# Mutating a minibinder against a Comamonadaceae response regulator

Our target is a response regulator from Comamonadaceae, possibly just one domain of it.

Target sequence: MKLSDLSILVVDDDVFTQDLLTEMLGSLGITRVQCANNGHSALALLAKQPQPPHAIICDVFMPDMDGIELINALAAQRYPGGLVLLSGVDMQMLSLAKDIAQASEVTVLGAFVKPVATPVLAVALENML

Starting minibinder: GRRRRLRRIAREAERGARTQGFDIREVVRPLRDVLSQAGGRLARRLLRILRRFDRVVRRHGRNFDDRFWLLQFLLALLRIALR

A model of the two together, with the target as the first chain:
């Protein structure tokens, strides 16, 4: 499996960030990208698909269903893919989200303060290969 | 037992999430006590996470939106402890 074979779900309430991440993933050859504005929409997309995405790139702090709630739901479903956590807030809240995901046995590929550089994202996603 | 105490703490956290002015320590203190008595690898991991959480609460716990996020975090810890 190559990096370009991955399917990715991007979860971020900021459409600019969704577009930027989609473009970054495209530059890596990853074209199977879906976007959701919040955790509820992300879970709805997951439920519609016969195969889960290989990775989810998720903003930790979102209005409505935030990243912690999404992590809890992924753990309950035993989501088999990897999780990349992004945050526009400080490092300590990001670290807590990472701790919860790991303690819930959700695979964490990386945790980054926004903005994330494309090579950094690529390295994180390569752990799915 | 321990599970009944954890469920009671979870209900208090859920109520706190809807209540302006709720003191997050109403959830942290009893959760720490239960985890300290439980022992084992999972309890020690959760206690380390709770210690880091305490530092974040001191910085962010006054804002209602941050407080809601922090209470969701505590509910996540409780769910892990209950499983």
């Amino acid at each position: 499996m190559k990096l370009s074979d991955l399917s990715i779900l991007v979860v971020d309430d900021d459409v600019f960030t969704q577009d930027l991440l989609t473009e970054m993933l495209g530059s890596l050859g990853i074209t199977r990208v879906q976007c959701a504005n919040n955790g509820h929409s992300a879970l709805a997309l997951l439920a519609k698909q016969p195969q889960p995405p290989h990775a989810i790139i998720c903003d930790v702090f979102m209005p409505d269903m935030d990243g912690i709630e999404l992590i809890n739901a992924l753990a309950a479903q035993r989501y088999p893919g990897g999780l990349v956590l992004l945050s526009g807030v400080d490092m300590q809240m990001l670290s807590l989200a990472k701790d919860i995901a790991q303690a819930s046995e959700v695979t964490v590929l990386g945790a980054f303060v926004k903005p994330v550089a494309t090579p950094v994202l690529a390295v994180a996603l390569e752990n799915m290969l | 037992g321990r599970r009944r105490r954890l469920r009671r703490i979870a209900r208090e956290a859920e109520r706190g999430a809807r209540t302006q002015g709720f003191d997050i320590r109403e959830v942290v203190r009893p959760l720490r006590d239960v985890l300290s008595q439980a022992g084992g690898r999972l309890a020690r991991r959760l206690l380390r996470i709770l210690r880091r959480f305490d530092r974040v609460v001191r910085r962010h716990g006054r804002n209602f939106d941050d407080r809601f996020w922090l209470l969701q975090f505590l509910l996540a810890l409780l769910r892990i402890a209950l499983r």

Every structure and outcome here is a computed prediction, and none rests on a binding measurement.

## Q72R/F73H

We begin with Q72R/F73H, a far poorer predicted binder than the starting design, which remains the parent. In that parent, binder Q72 lies against target E69, and F73 rests on target L96 and I100. The variant cannot be placed with confidence. A polar histidine probably suits those hydrophobic residues badly, although we cannot separate the two mutations.

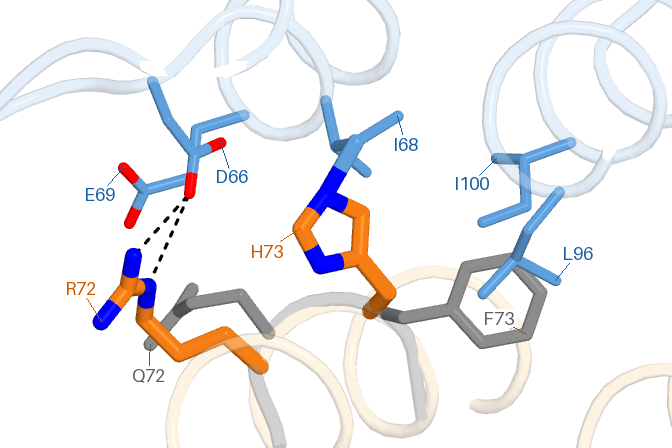
F73H and Q72R near target D66, E69, L96 and I100, with old side chains gray, new ones orange and target residues blue. The close-ups each come from a single predicted structure, whose polar contacts are dashed; the discussion ignores those that don't recur across predictions.

## F53I/Q72L

F53I/Q72L is about as good a predicted binder as the parent, which we keep. Isoleucine preserves the contact of binder position 53 with target L96, while L72 leaves target E69 and only grazes D66 and I68. Elsewhere the binder gains some packing and loses some, along with the hydrogen bond from H60 to target D90. These shifts may cancel.

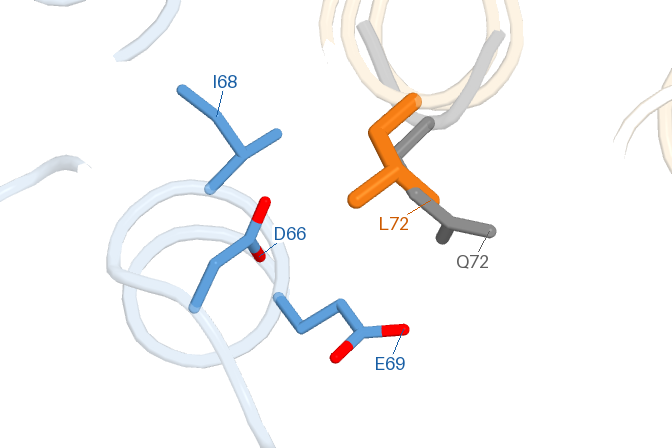
Q72L beside target D66, I68 and E69.

## I49L/I80E

With I49L/I80E we get a much poorer predicted binder. The parent's I49 meets target D99, and its I80 meets target A103 and S104; the variant has no reliable pose. Leucine is a conservative replacement, so the likelier problem is the cost of partly burying a charged glutamate.

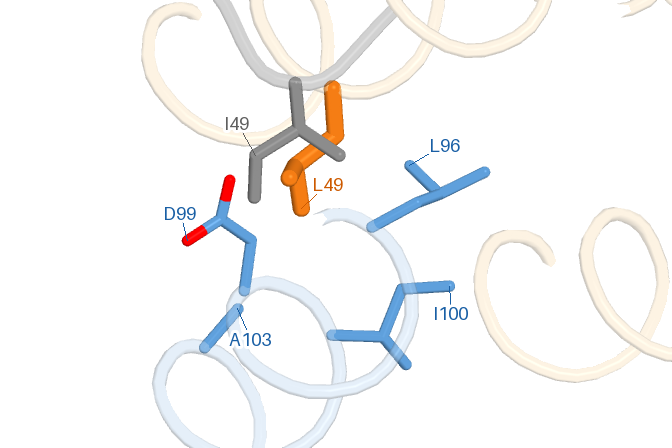
I49L among target L96, D99, I100 and A103.

## R45E/H60R

R45E/H60R is a better predicted binder and becomes the parent. Binder H60 makes a hydrogen bond to target D90; arginine turns this into a salt bridge while still lying against target M93. Binder position 45 gives up its steady contact with target A103, and W69 leaves target V60, but L70 now reaches M93. The new charge pair is a plausible source of the gain, though R45E may contribute.

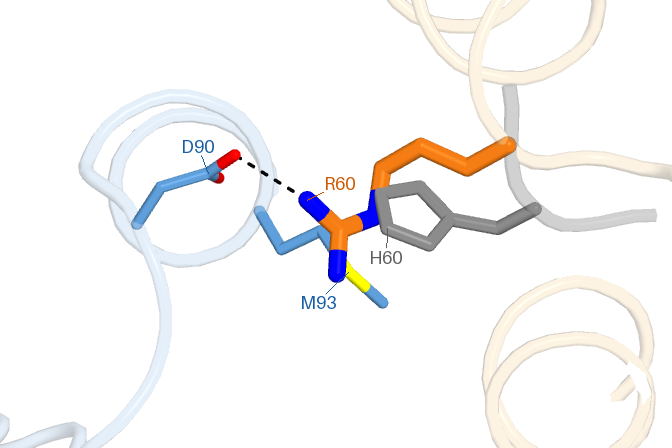
H60R with target D90 and M93.

## W69K/A76G/L77I

Next comes W69K/A76G/L77I, a far poorer predicted binder. Binder W69 covers target F61 and M93, whereas lysine keeps only F61. Glycine loses the alanine's contact with target I100 and merely brushes N72, while binder I77 still meets I100. Thinner hydrophobic packing may explain the drop.

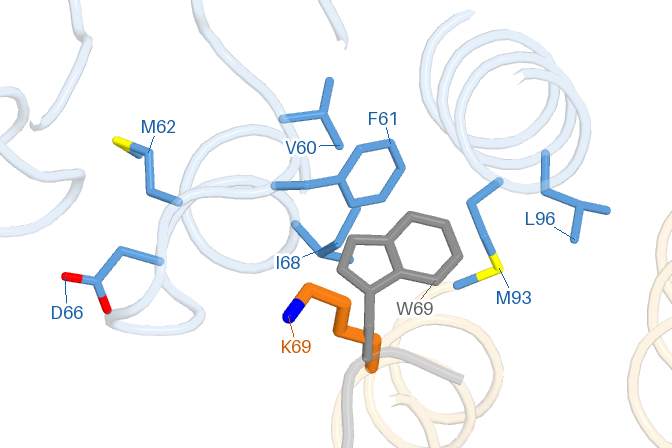
W69K near target F61, D66, I68 and M93.

## R59L/I80E

R59L/I80E also gives a much poorer predicted binder. In the parent, R59 hardly reaches target Q92, while I80 sits against target I100 and A103. No dependable complex emerges for the variant. I80E has now done badly with different partners, which strengthens our suspicion of a negative charge here.

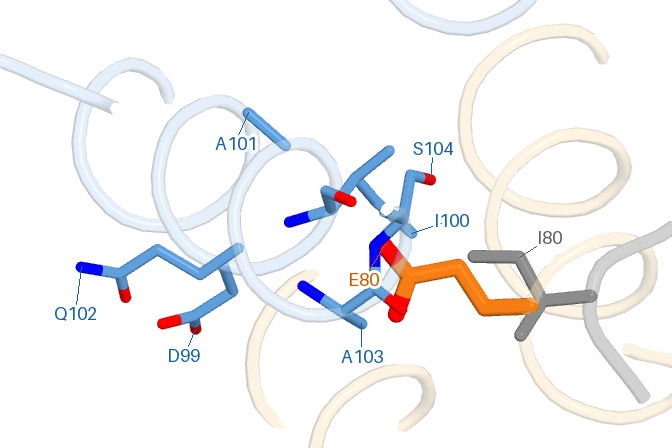
I80E, laid onto the parent's pose, near target I100, A103 and S104.

## V56W/D66M

For V56W/D66M, the result is a far poorer predicted binder. Tryptophan keeps the valine's contacts with target Q92 and L96, adds M93, and hydrogen-bonds to D90. Binder position 66 goes from grazing target M93 to resting on F61, and binder L70 loses M93. The contacts do not explain so large a drop, but notice that touching more of the target is no guarantee of improvement.

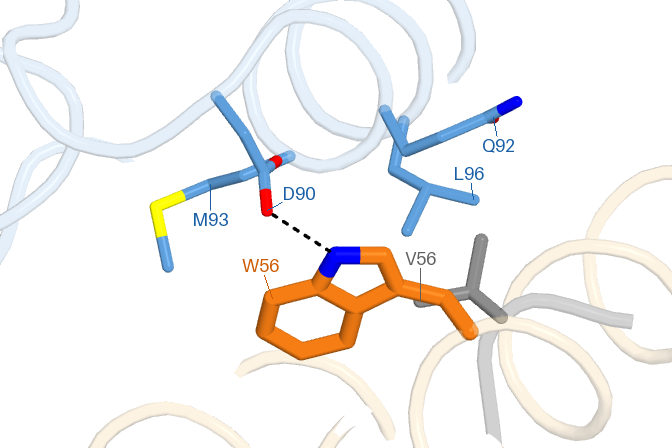
V56W among target D90, Q92, M93 and L96.

## W69R/Q72R

W69R/Q72R makes a better predicted binder, and we carry both arginines forward. Binder R69 retains the tryptophan's contacts with target F61 and M93, a reminder that arginine's long chain and flat tip can pack too. Binder Q72 only skims target D66, I68 and E69, but R72 forms a salt bridge with that D66. Matching this acidic patch without giving up packing probably helps.

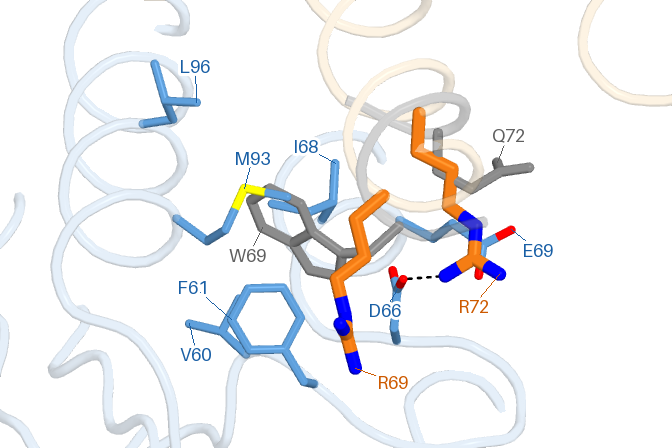
W69R and Q72R near target F61, D66, E69 and M93.

## R52L/L70I/R79K

R52L/L70I/R79K is a much poorer predicted binder, with no trustworthy placement. The parent's R52 hydrogen-bonds to target S95 and forms a salt bridge with D99, and leucine can do neither. That looks like the main loss, although the variant also alters binder L70, which contacts target M93, and R79, which brushes target N72.

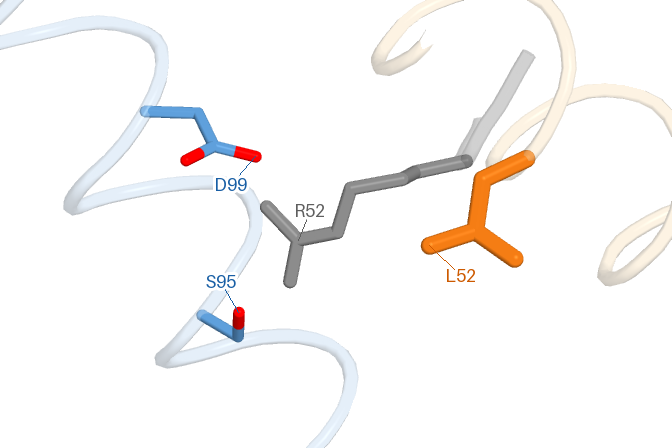
R52L, superimposed on the parent's pose, with target S95 and D99.

## R69F/R72H

Now take R69F/R72H, a poorer predicted binder. Binder F69 keeps target F61 and M93 and adds V60, I68, L96 and A97. Binder H72 hydrogen-bonds to target D66 and E69, but the salt bridge is gone. Binder F73 also loses target I68 and M93, and R60 loses a hydrogen bond to target Q92. The added packing apparently cannot repay these losses.

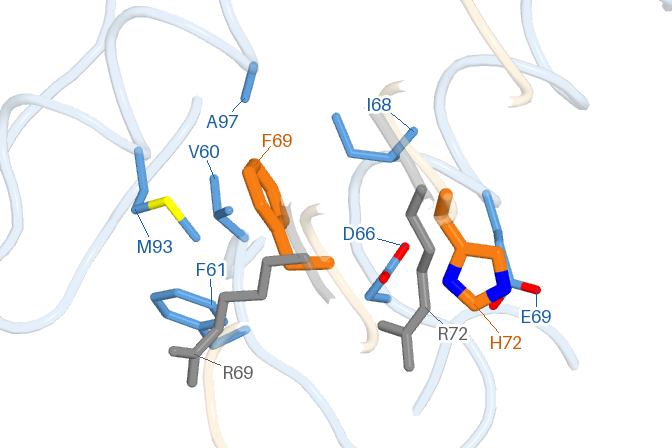
R69F and R72H near target F61, D66, I68, E69 and M93.

## L46M/I49T/A76F

L46M/I49T/A76F yields a far poorer predicted binder. In the parent, L46 grazes target A103, I49 lies against D99, and A76 against I100. The variant's position on the target is uncertain. Phenylalanine may be too large for the alanine's space, though the polar threonine could also hurt.

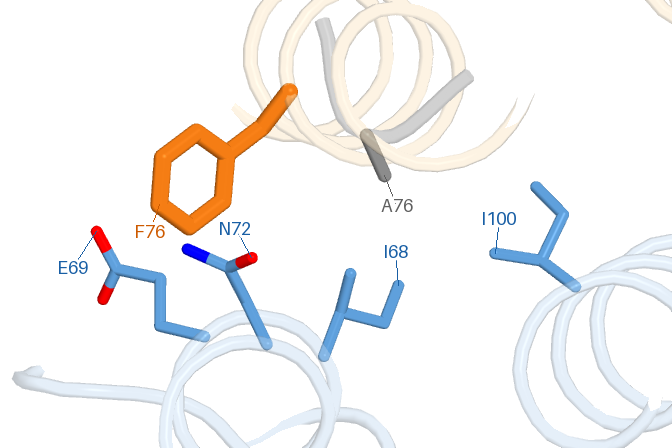
Binder A76F among target I68, E69, N72 and I100.

## R48N/V56T

R48N/V56T, too, is a much poorer predicted binder. Neither residue at binder position 48 touches the target steadily, and T56 meets target L96 just as valine does. Binder R60 loses its hydrogen bond to target Q92, but the contacts leave the size of the drop largely unexplained.

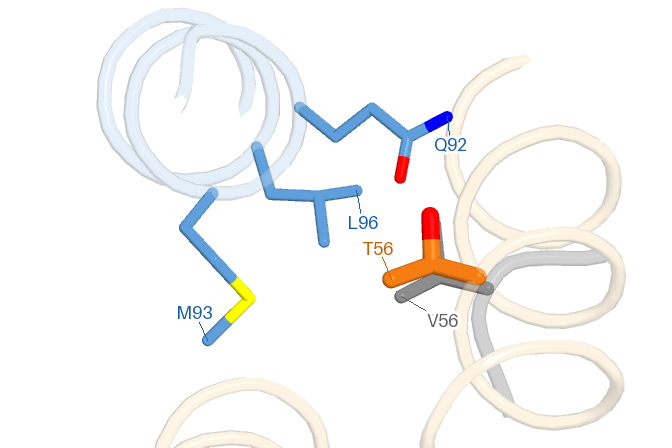
V56T beside target Q92, M93 and L96.

## R52L/F53Y

From R52L/F53Y we get a far poorer predicted binder that settles into no convincing pose. Again leucine removes the group that links binder R52 to target S95 and D99. Tyrosine also adds a hydroxyl where binder F53 meets the hydrophobic target L96, so either mutation could be costly.

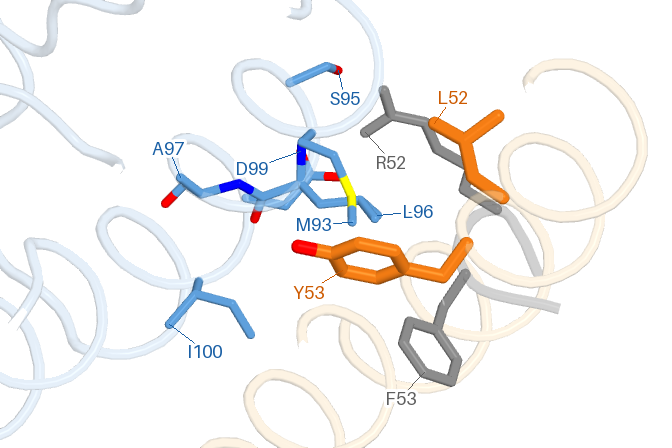
R52L and F53Y, laid onto the parent's pose, near target S95, L96 and D99.

## L70V/A76S

L70V/A76S is a much poorer predicted binder, and its complex cannot be modelled confidently. The parent's L70 rests on target M93 and its A76 on target I100. Valine may fall short of the methionine, while serine may bring a hydroxyl against a nonpolar surface.

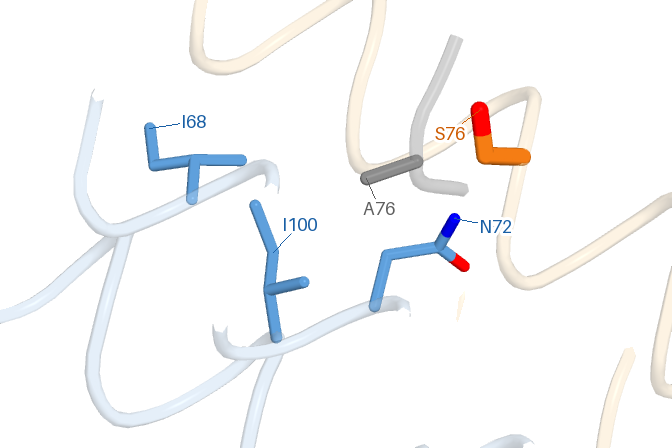
Binder A76S with target I68, N72 and I100.

## D66N/L77I/R83Q

D66N/L77I/R83Q leaves us with a far poorer predicted binder. Binder L77 lies against target I100, while binder D66 skims M93 and R83 skims A75 and S104. None of the replacements holds a steady contact, although binder R52 gains target L96. L77I has now appeared in two large drops, perhaps because isoleucine's branching near the backbone fits this helical site poorly.

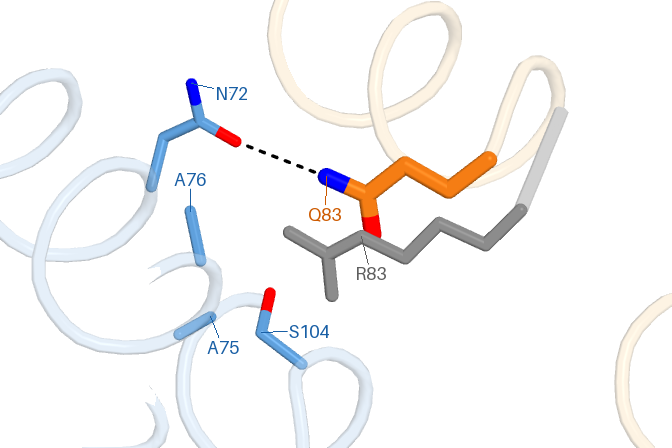
R83Q near target N72, A75, A76 and S104.

## R52K/F73R

R52K/F73R is likewise a much poorer predicted binder, without a reliable pose. The parent's F73 nestles among target I68, M93, L96 and A97, where burying an arginine is probably expensive. Lysine keeps the charge at binder position 52, but may not bridge target S95 and D99 as arginine does.

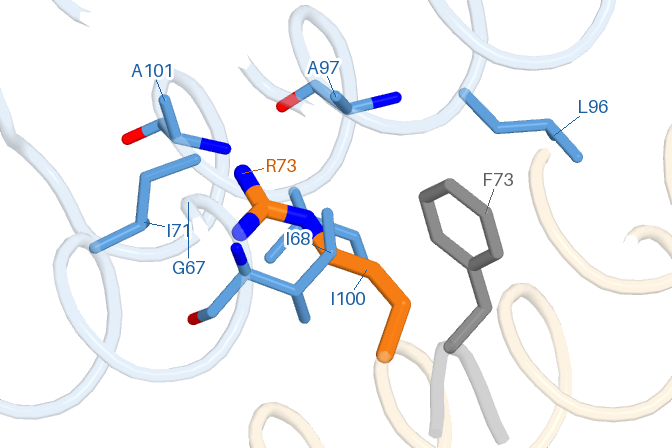
F73R, superimposed on the parent's pose, among target I68, L96, A97 and I100.

## F53K/R79N

With F53K/R79N, we have a far poorer predicted binder whose docking is unresolved. In the parent, F53 covers target L96 and R79 lightly touches target N72. Since isoleucine at position 53 is tolerated in an earlier variant, the trouble is more likely the charge than the missing ring, though R79N may share the blame.

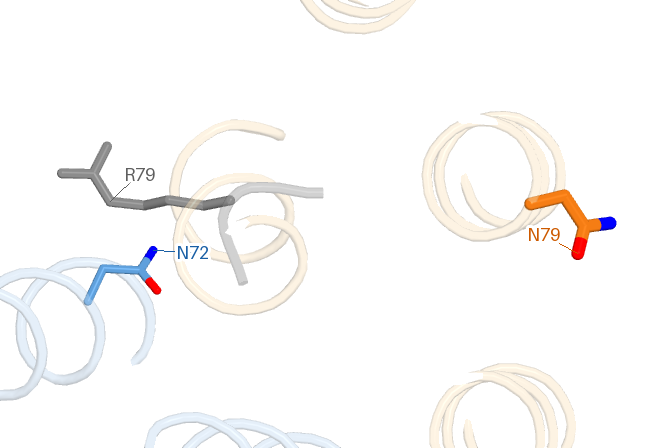
R79N, laid onto the parent's pose, beside target N72.

## L42K/F73L

L42K/F73L is a better predicted binder and takes over as parent. Binder L73 keeps the phenylalanine's contacts with target I68, L96 and A97, and trades M93 for I100. Binder K42 just reaches target A103, where leucine has no steady contact, and I80 gains target S104. Position 73 thus seems to need hydrophobicity rather than a ring, although we cannot assign the gain to either mutation alone.

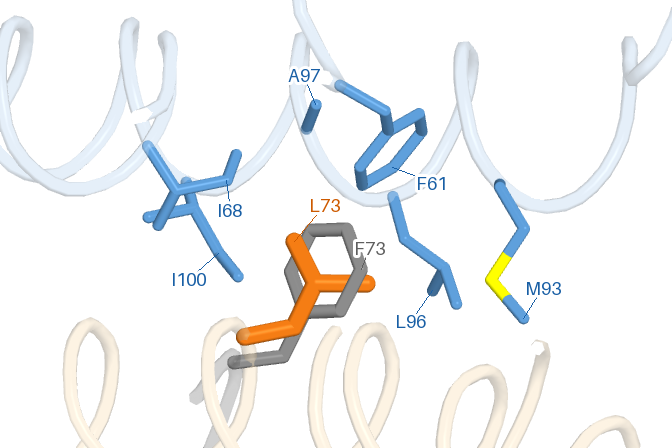
F73L among target I68, M93, L96, A97 and I100.

## A76G/I80T/R83Q

A76G/I80T/R83Q gives a better predicted binder, and we keep all three mutations. Binder A76 only grazes target I68, N72 and I100, whereas G76 hydrogen-bonds to N72 through its backbone. Binder T80 gives up the isoleucine's contact with target I100, keeps A103 and S104, and hydrogen-bonds to N72 and S104. Binder position 83 stays marginal, while L73 gains target F61 and M93, and R52 gains L96.

The new hydrogen bonds plausibly suit this polar edge. Notice that A76G and R83Q each appear earlier in a much poorer predicted binder alongside L77I, which adds to the case against that mutation.

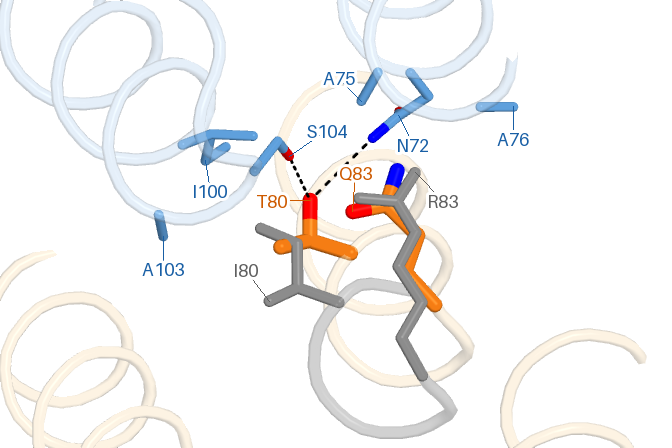
I80T and R83Q near target N72, A75, A103 and S104.

## What this target wants from a binder

The best design carries L42K/R45E/H60R/W69R/Q72R/F73L/A76G/I80T/R83Q and is a far better predicted binder than the start.

Final sequence: GRRRRLRRIAREAERGARTQGFDIREVVRPLRDVLSQAGGRKARELLRILRRFDRVVRRRGRNFDDRFRLLRLLLGLLRTALQ

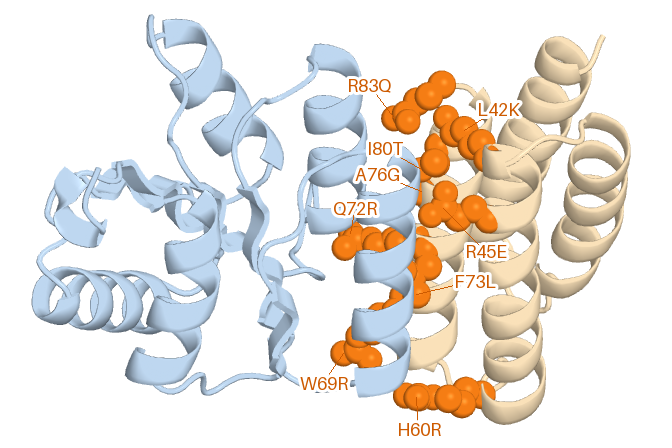
The final complex, with the target pale blue, the binder pale orange and side chains that differ from the start as orange spheres.

Because the mutations always come in groups, our lessons about single positions are inferences. The predictions favor a hydrophobic center, presented by the binder's third and fourth helices. Binder L73 sits among target F61, I68, M93, L96 and A97. Around it, binder F53 and V56 cover L96, L70 covers M93, and L77 covers I100.

At the rim, they favor arginines facing the target's aspartates: binder R52 with target D99, R60 with D90, and R72 with D66. Binder R69 supplies packing against target F61 and M93. Near target N72 and S104, they favor small residues that allow hydrogen bonds, here binder G76 and T80.

The predictions disfavor polar or charged side chains at binder positions 53 and 73, glutamate at 80, and bulky rings at 56 or 76. They also argue against removing the arginine salt bridges, and for caution with seemingly mild mutations such as V56T, L70V, A76S and L77I. What they reward is a closely fitted nonpolar center, bordered by charges and hydrogen bonds that match the target's own.